Substitutions in a nanobody against Buchnera CyaY

The target is the iron-sulfur cluster assembly protein CyaY from Buchnera.

Target sequence: MKKKLNTKKENNNFYILVNDLFLKIEDNLNLYENEIDIDYEIQDYVMTITFSNKTLIIINKQEPLQQIWLATMQNGYHFDYKNNQWICNRSNKNFWEIFENACSIQSNKDLIFCKK

Starting nanobody, numbered sequentially along its chain: QVQLVESGGGSVQAGGSLRLSCAASGVIRGIFLAGWFRQAPGKQREFVAAIYEPLGKTYYADSVKGRFTITRDNAKNTMYLQMDSLKPEDTAVYYCNANIDTADGYLDLYWGQGTQVTVSS

Predicted structure:
């Protein structure tokens, strides 16, 4: 029997952390609105980013696992929240390091995200 | 060892149809983001279609919307691209790719070898 990992209090904290992450992603993408042709949409905690070359980045929450999932044209990643950061469970890299790099590759422009 | 194996390419007259397949082999738990890209001679590789498996959402390039349909057979770990109303402009090498969830719980990106699609006017 698997032990339930989600409590009412833990679920509320997770939603706050995910919402904060999505707002920061939006803020960073909006700063580049006039420099690169990026479209994004958010629906039900799923963000889809479309680049001018029509490639995608997709970010969604996985509530049962308390994770953020990221799909890029380079790789897919699962992130756990620990030490006040979203950390990739495979590489131990921070979400922003991976996401910034993927966006830079897919936009063919060196992007630096300041609102982390 | 995971591999993507493409099939279904060939030659067809304009207005015809083809169905491409992209099968994942090896021990996998599933496919995360999977899609098709194409590259015509002397041009950059361009996005065609994708499916995000966890949510069942599909995405299409404007140039193929309404003519191409991406689907998936979870039992066979195979992705399909149904191409209807083909035009000479669709002539290209078509590549599949996928983020594949392996037994280790990691999502690595894999590419197929490419399959030629030729559409004659």
């Amino acid at each position: 029997m698997k032990k339930k990992l989600n409590t009412k209090k833990e679920n509320n904290n997770f939603y706050i952390l995910v919402n904060d992450l999505f707002l920061k992603i939006e803020d960073n993408l909006n700063l580049y609105e006039n420099e690169i042709d990026i479209d994004y949409e958010i629906q039900d905690y799923v963000m889809t980013i479309t680049f001018s070359n029509k490639t995608l980045i997709i970010i969604n929450k996985q509530e049962p696992l308390q994770q953020i999932w990221l799909a890029t044209m380079q790789n897919g990643y699962h992130f756990d929240y620990k030490n006040n950061q979203w950390i990739c469970n495979r590489s131990n890299k921070n979400f922003w390091e991976i996401f910034e790099n993927a966006c830079s590759i897919q936009s063919n422009k060196d992007l630096i995200f300041c609102k982390k | 060892q995971v591999q993507l194996v493409e099939s279904g390419g060939g030659s067809v007259q304009a207005g015809g149809s083809l169905r491409l397949s992209c099968a994942a082999s090896g021990v996998i738990r599933g496919i995360f983001l999977a899609g098709w890209f194409r590259q015509a001679p002397g041009k950059q590789r361009e996005f065609v279609a994708a499916i995000y498996e966890p949510l069942g959402k599909t995405y299409y390039a404007d140039s193929v919307k309404g003519r191409f349909t991406i689907t998936r057979d979870n039992a066979k770990n195979t992705m399909y691209l149904q191409m209807d109303s083909l035009k000479p402009e669709d002539t290209a090498v078509y590549y599949c790719n996928a983020n594949i969830d392996t037994a280790d719980g990691y999502l690595d990106l894999y590419w197929g070898q490419g399959t030629q699609v030729t559409v004659s006017s």

All structures and outcomes here were predicted by a model, and none was measured in an experiment.

The first mutant, p.Phe32Tyr + p.Tyr59Phe, ranked worse than its parent, the starting design. In CDR1, the binder's Phe32 had rested against target Trp69 and Ala71, while Tyr59 in CDR2 hydrogen-bonded to target Thr48. Removing the hydroxyl at 59 may have mattered, but the mutant could not be placed reliably, and neither substitution was isolated.

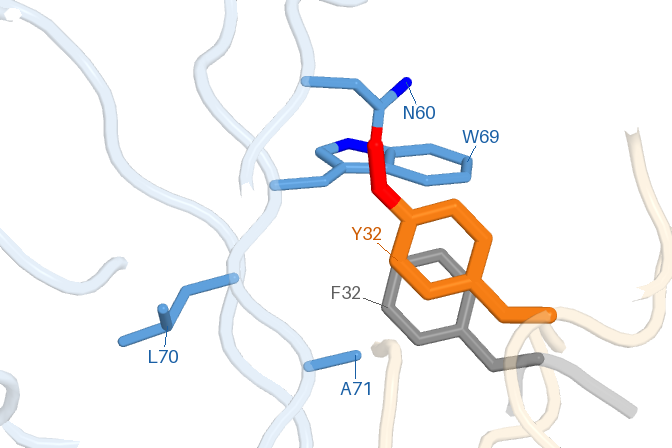
The p.Phe32Tyr substitution near target Asn60, Trp69 and Ala71, with the old side chain gray, the new one orange and target residues blue. Here and below, any dashes link polar atoms that lie close in one sampled model; only those that persist from model to model count as bonds in the text.

Next, p.Phe32Leu + p.Leu33Val + p.Tyr106Asp + p.Leu107Ser gave a large predicted loss. The binder's two CDR1 residues had covered target Ile58, Trp69 and Ala71, and its two CDR3 residues had met target Gly76, His78 and Arg90. All four side chains shrank, plausibly giving up too much nonpolar surface, although the new binding geometry was uncertain.

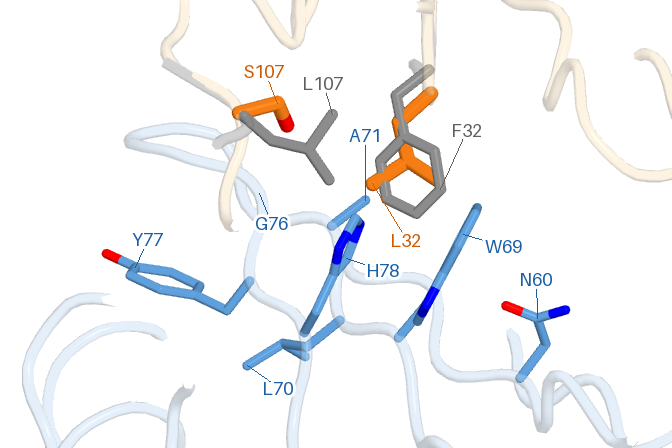
The p.Phe32Leu and p.Leu107Ser substitutions with target Trp69, Ala71, Gly76 and His78.

The mutant p.Leu33Trp + p.Leu109Asp also ranked far worse. Binder Leu33 had fitted against target Ile58 and Ala71, and Leu109 in CDR3 against target Gln74. With no dependable pose, crowding by tryptophan and the cost of burying a charge remained only possibilities.

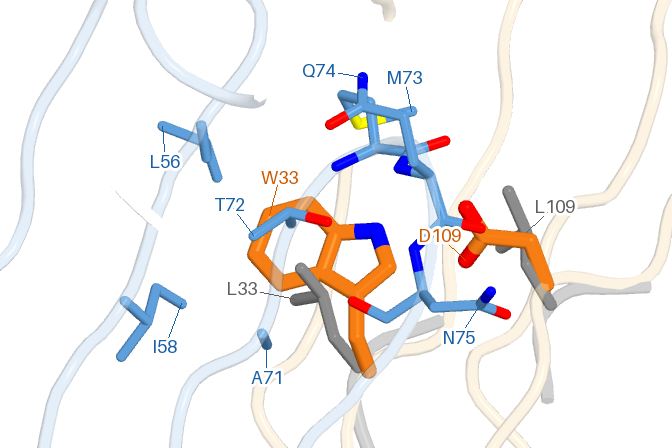
The p.Leu33Trp and p.Leu109Asp substitutions, overlaid on the parent's pose, near target Ile58, Ala71 and Gln74.

A predicted loss followed p.Leu55Arg + p.Leu109Gly. Binder Leu55 in CDR2 had touched target Val46, an unlikely partner for a charged group. Glycine at 109 could in principle keep the backbone hydrogen bond to target Asn75, but offered no side chain for packing. The mutant's own contacts were unresolved.

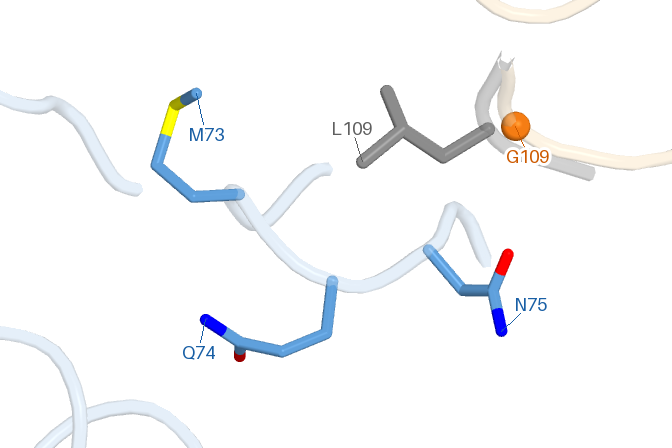
The p.Leu109Gly substitution, overlaid on the parent's pose, beside target Met73, Gln74 and Asn75.

With p.Phe32Ile + p.Leu33Ile + p.Tyr52Ser + p.Lys57Thr, the design ranked far worse. In CDR2, binder Tyr52 had lain against target Ile58 and hydrogen-bonded to target Asn60, whereas Lys57 only grazed target Gln43. Losing the rings at 32 and 52 together may have stripped this patch, though no trustworthy pose emerged.

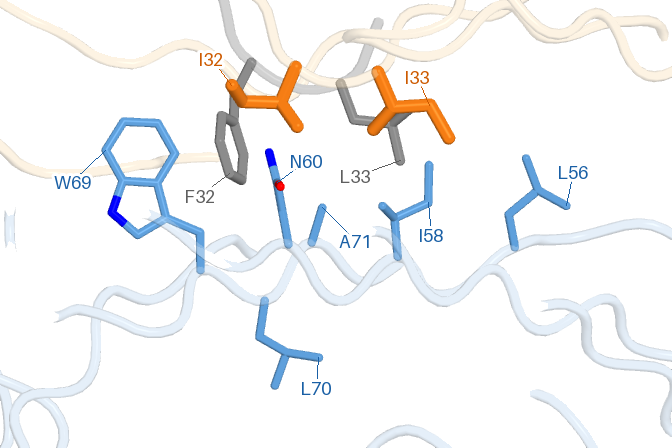
The p.Phe32Ile and p.Leu33Ile substitutions with target Ile58, Trp69 and Ala71.

The combination p.Phe32Tyr + p.Tyr52Asp + p.Tyr106Glu + p.Leu109Met produced a large predicted loss. Acids replaced the binder rings that had met target Ile58 and Arg90. Glutamate might seem a natural partner for arginine, but any benefit was hidden among four changes and an uncertain placement.

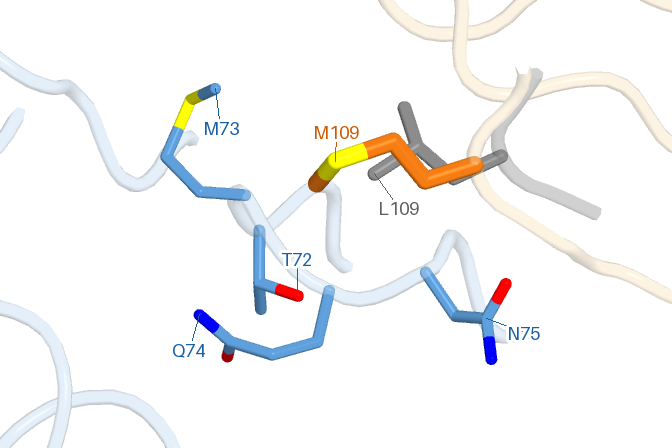
The p.Leu109Met substitution, overlaid on the parent's pose, near target Met73, Gln74 and Asn75.

The pair p.Pro54Lys + p.Tyr106Trp ranked better and became the parent. In CDR2, binder Lys54 gave up proline's contact with target Trp69 and only brushed target Asn60, Lys61 and Gln62. Binder Trp106 kept the contact with target Arg90 and added target Asn89. A broad indole suits an arginine's flat, charged end, making it the likelier contributor, though neither substitution was tested alone.

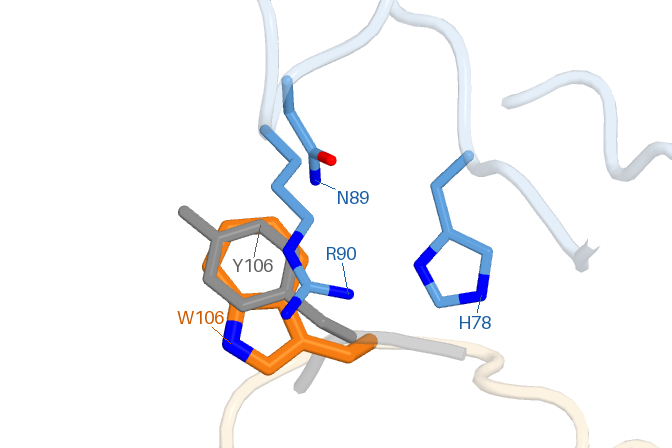
The p.Tyr106Trp substitution with target His78, Asn89 and Arg90.

On that parent, p.Phe32Tyr + p.Tyr52Phe brought a predicted gain and was carried forward. The hydrogen bond to target Asn60 changed hands: binder position 52 lost it and Tyr32 supplied it. Tyr32 still lay against target Trp69 and Ala71, and Phe52 against target Val46 and Ile58. Tyrosine at 32, present in two earlier losses, was thus acceptable in different company.

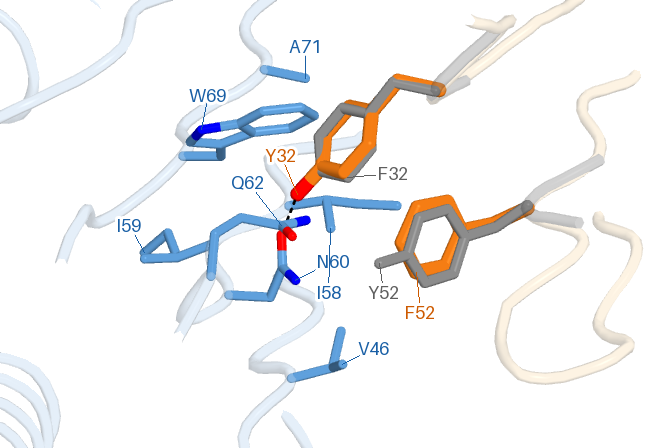
The p.Phe32Tyr and p.Tyr52Phe substitutions with target Val46, Ile58, Asn60 and Trp69.

The mutant p.Arg29Lys + p.Ala50Gly ranked worse. Binder position 29 in CDR1 made no lasting target contact either way. Glycine at 50 in CDR2 lost a faint touch on target Leu56, which binder Leu33 now contacted. These small shifts did not clearly explain the result.

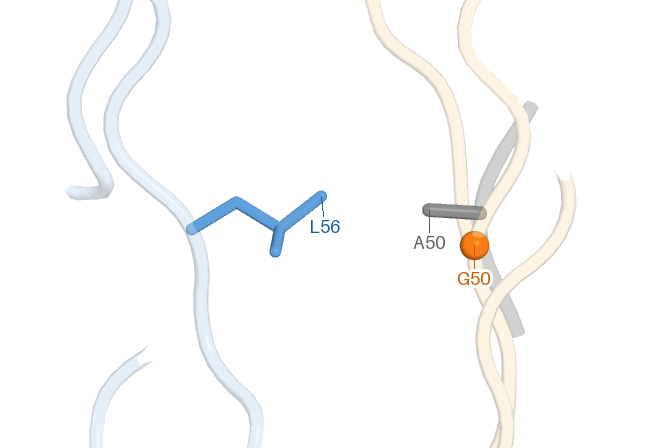
The p.Ala50Gly substitution beside target Leu56.

For p.Phe52Ala + p.Asp101Gln, the outcome was a predicted loss. Binder Ala52 lost target Val46 and scarcely reached Ile58, while Gln101 in CDR3 met target Trp69 as aspartate had. Nearby, binder Leu55 and Tyr59 lost packing despite gains elsewhere, suggesting that alanine left the hydrophobic patch underfilled.

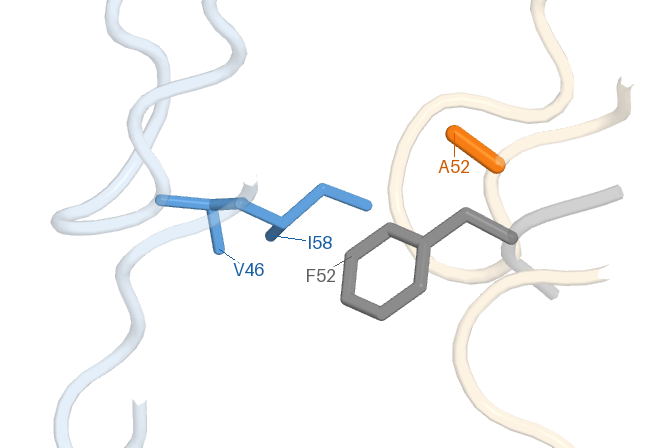
The p.Phe52Ala substitution with target Val46 and Ile58.

Together, p.Tyr32Gln + p.Tyr59Trp + p.Leu107Gly + p.Leu109Ile ranked far worse. The replaced binder residues had spanned the site, meeting target Asn60, Thr48, His78 and Met73, respectively. Removing the ring at 32 and the side chain at 107 probably cost packing, but the model found no convincing arrangement.

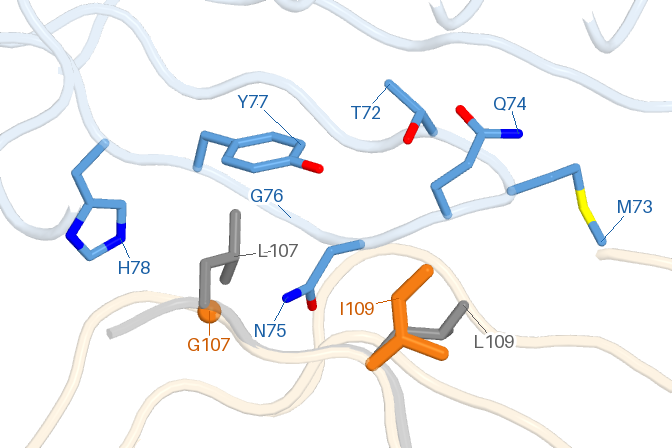
The p.Leu107Gly and p.Leu109Ile substitutions, overlaid on the parent's pose, near target Met73, Gly76 and His78.

A large predicted loss came with p.Ala50Ile + p.Trp106Tyr. Binder Tyr106 retained target Arg90 but lost Asn89. Binder Ile50 pressed against target Leu56, yet Leu33, Lys54 and Tyr59 lost packing on target Ala71, Val46 and Thr48, respectively. The added bulk may have displaced its neighbours, compounding the effect of the smaller ring.

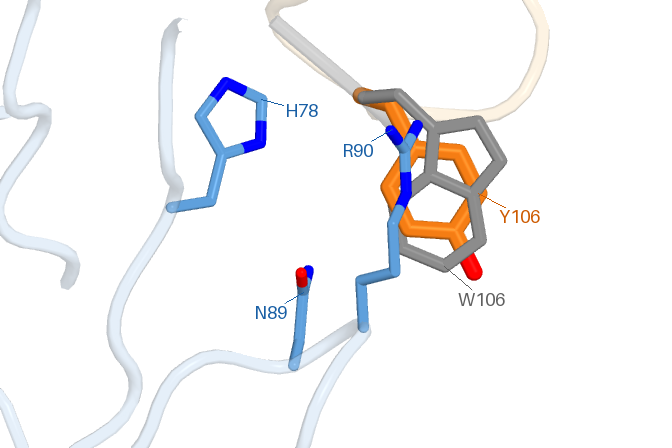
The p.Trp106Tyr substitution with target His78, Asn89 and Arg90.

The mutant p.Tyr32Phe + p.Lys57Arg + p.Asp101Glu + p.Leu109Ile ranked far worse. Each exchange was conservative, but it removed the binder hydroxyl bonded to target Asn60 and altered the lysine that by now formed a salt bridge with target Glu41. The side chains meeting target Trp69 and Met73 changed too, and an unreliable pose left the cause open.

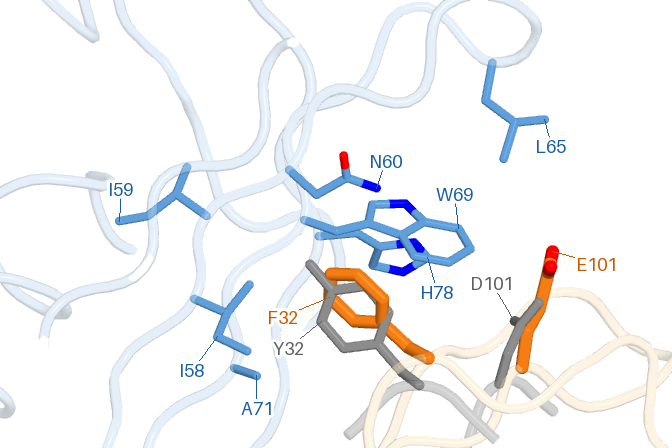
The p.Tyr32Phe and p.Asp101Glu substitutions with target Ile58, Asn60 and Trp69.

Then p.Tyr32Phe + p.Asp108Gly gave a large predicted loss. Binder Phe32 kept the ring contacts but could not hydrogen-bond to target Asn60. In CDR3, Gly108 lost both the salt bridge to target Arg90 and the hydrogen bond to target Asn75. Preserved ring packing apparently could not make up for these polar links.

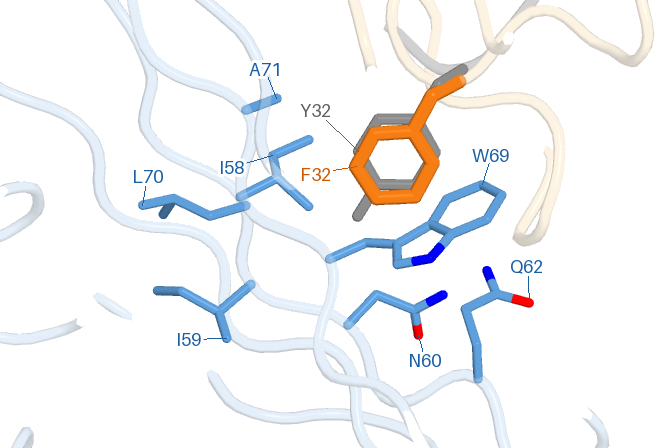
The p.Tyr32Phe substitution with target Ile58, Asn60, Trp69 and Ala71.

Alone, p.Asn99His ranked far better and became the parent. The binder's CDR3 asparagine had only skimmed target Ala71, Asn75 and Gly76. Histidine settled against target Ala71 and hydrogen-bonded to the backbone of target Thr72 and Asn75, while binder Tyr32 gained a bond to the backbone of target Trp69. The imidazole seemed to supply the reach and polar atoms this spot needed.

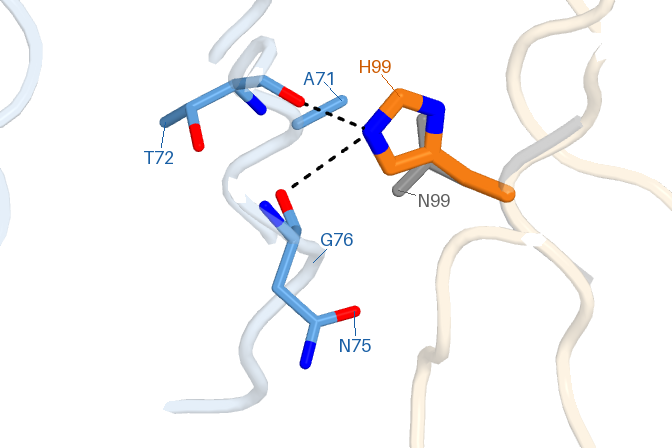
The p.Asn99His substitution with target Ala71, Thr72, Asn75 and Gly76.

Against this parent, p.Tyr32Asn + p.Ala50Ser ranked worse. Binder Asn32 made only glancing contact with target Asn60, Trp69 and Ala71 and lost both of tyrosine's hydrogen bonds. Ser50 stayed as marginal to target Leu56 as alanine had been, which pointed toward the missing ring.

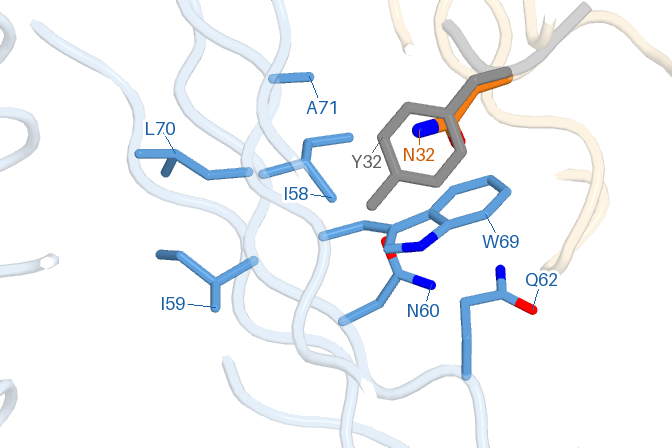
The p.Tyr32Asn substitution with target Asn60, Trp69 and Ala71.

The mutant p.Phe52Leu + p.Glu53Val + p.Asp101Ile + p.Thr102Asp yielded a predicted gain and was kept. Binder Leu52 held only target Ile58, while Leu55 regained target Val46. Binder Ile101 offered target Trp69 a nonpolar partner in place of an acid, a plausible benefit. Binder Val53 and Asp102 made no steady target contact, and Leu33 lost packing, so the contacts only partly explained the gain.

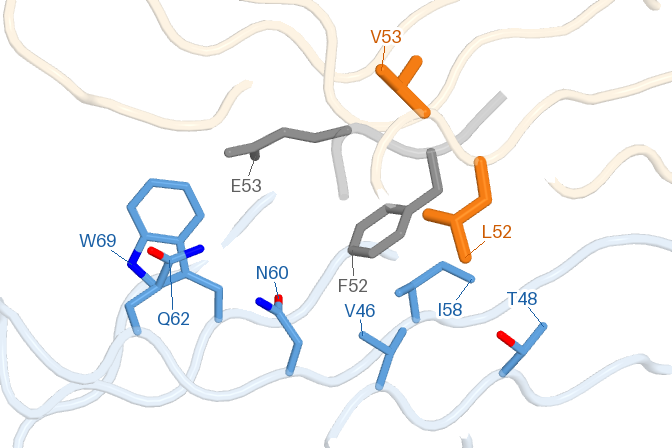
The p.Phe52Leu and p.Glu53Val substitutions with target Val46, Ile58, Asn60 and Trp69.

That mutant was the best overall, ranking far better than the start with a confidently predicted interface. It carried p.Phe32Tyr + p.Tyr52Leu + p.Glu53Val + p.Pro54Lys + p.Asn99His + p.Asp101Ile + p.Thr102Asp + p.Tyr106Trp.

Final sequence: QVQLVESGGGSVQAGGSLRLSCAASGVIRGIYLAGWFRQAPGKQREFVAAILVKLGKTYYADSVKGRFTITRDNAKNTMYLQMDSLKPEDTAVYYCNAHIIDADGWLDLYWGQGTQVTVSS

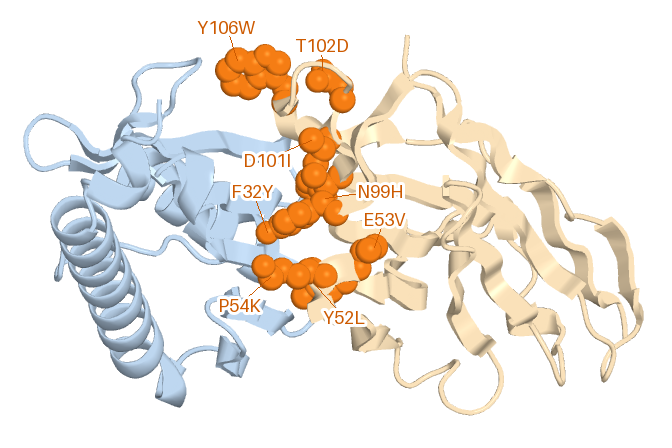
The final complex, with the target pale blue, the binder pale orange and side chains that differ from the start as orange spheres.

For this target, the predictions favored histidine at binder position 99, bonded to the backbone of target Thr72 and Asn75, the only substitution whose benefit was isolated. Combined changes supported binder Tyr32 against target Asn60, Trp69 and Ala71, a sizeable hydrophobic residue at 52 over target Ile58, and Trp106 against target Asn89 and Arg90. Isoleucine at 101 appeared to suit target Trp69.

The best model also kept binder Lys57 and Tyr59 bonded to target Glu41, Asp108 paired with target Arg90, and leucines at 55, 107 and 109 against target Val46, Gly76 and Met73. Binder framework residues Phe37 and Trp111 helped cover target Met73. The predictions disfavored mutants with small or acidic residues at 52, non-aromatic residues at 32, glycine at 107 to 109, or any tested replacement of Ala50, although these changes always came with others.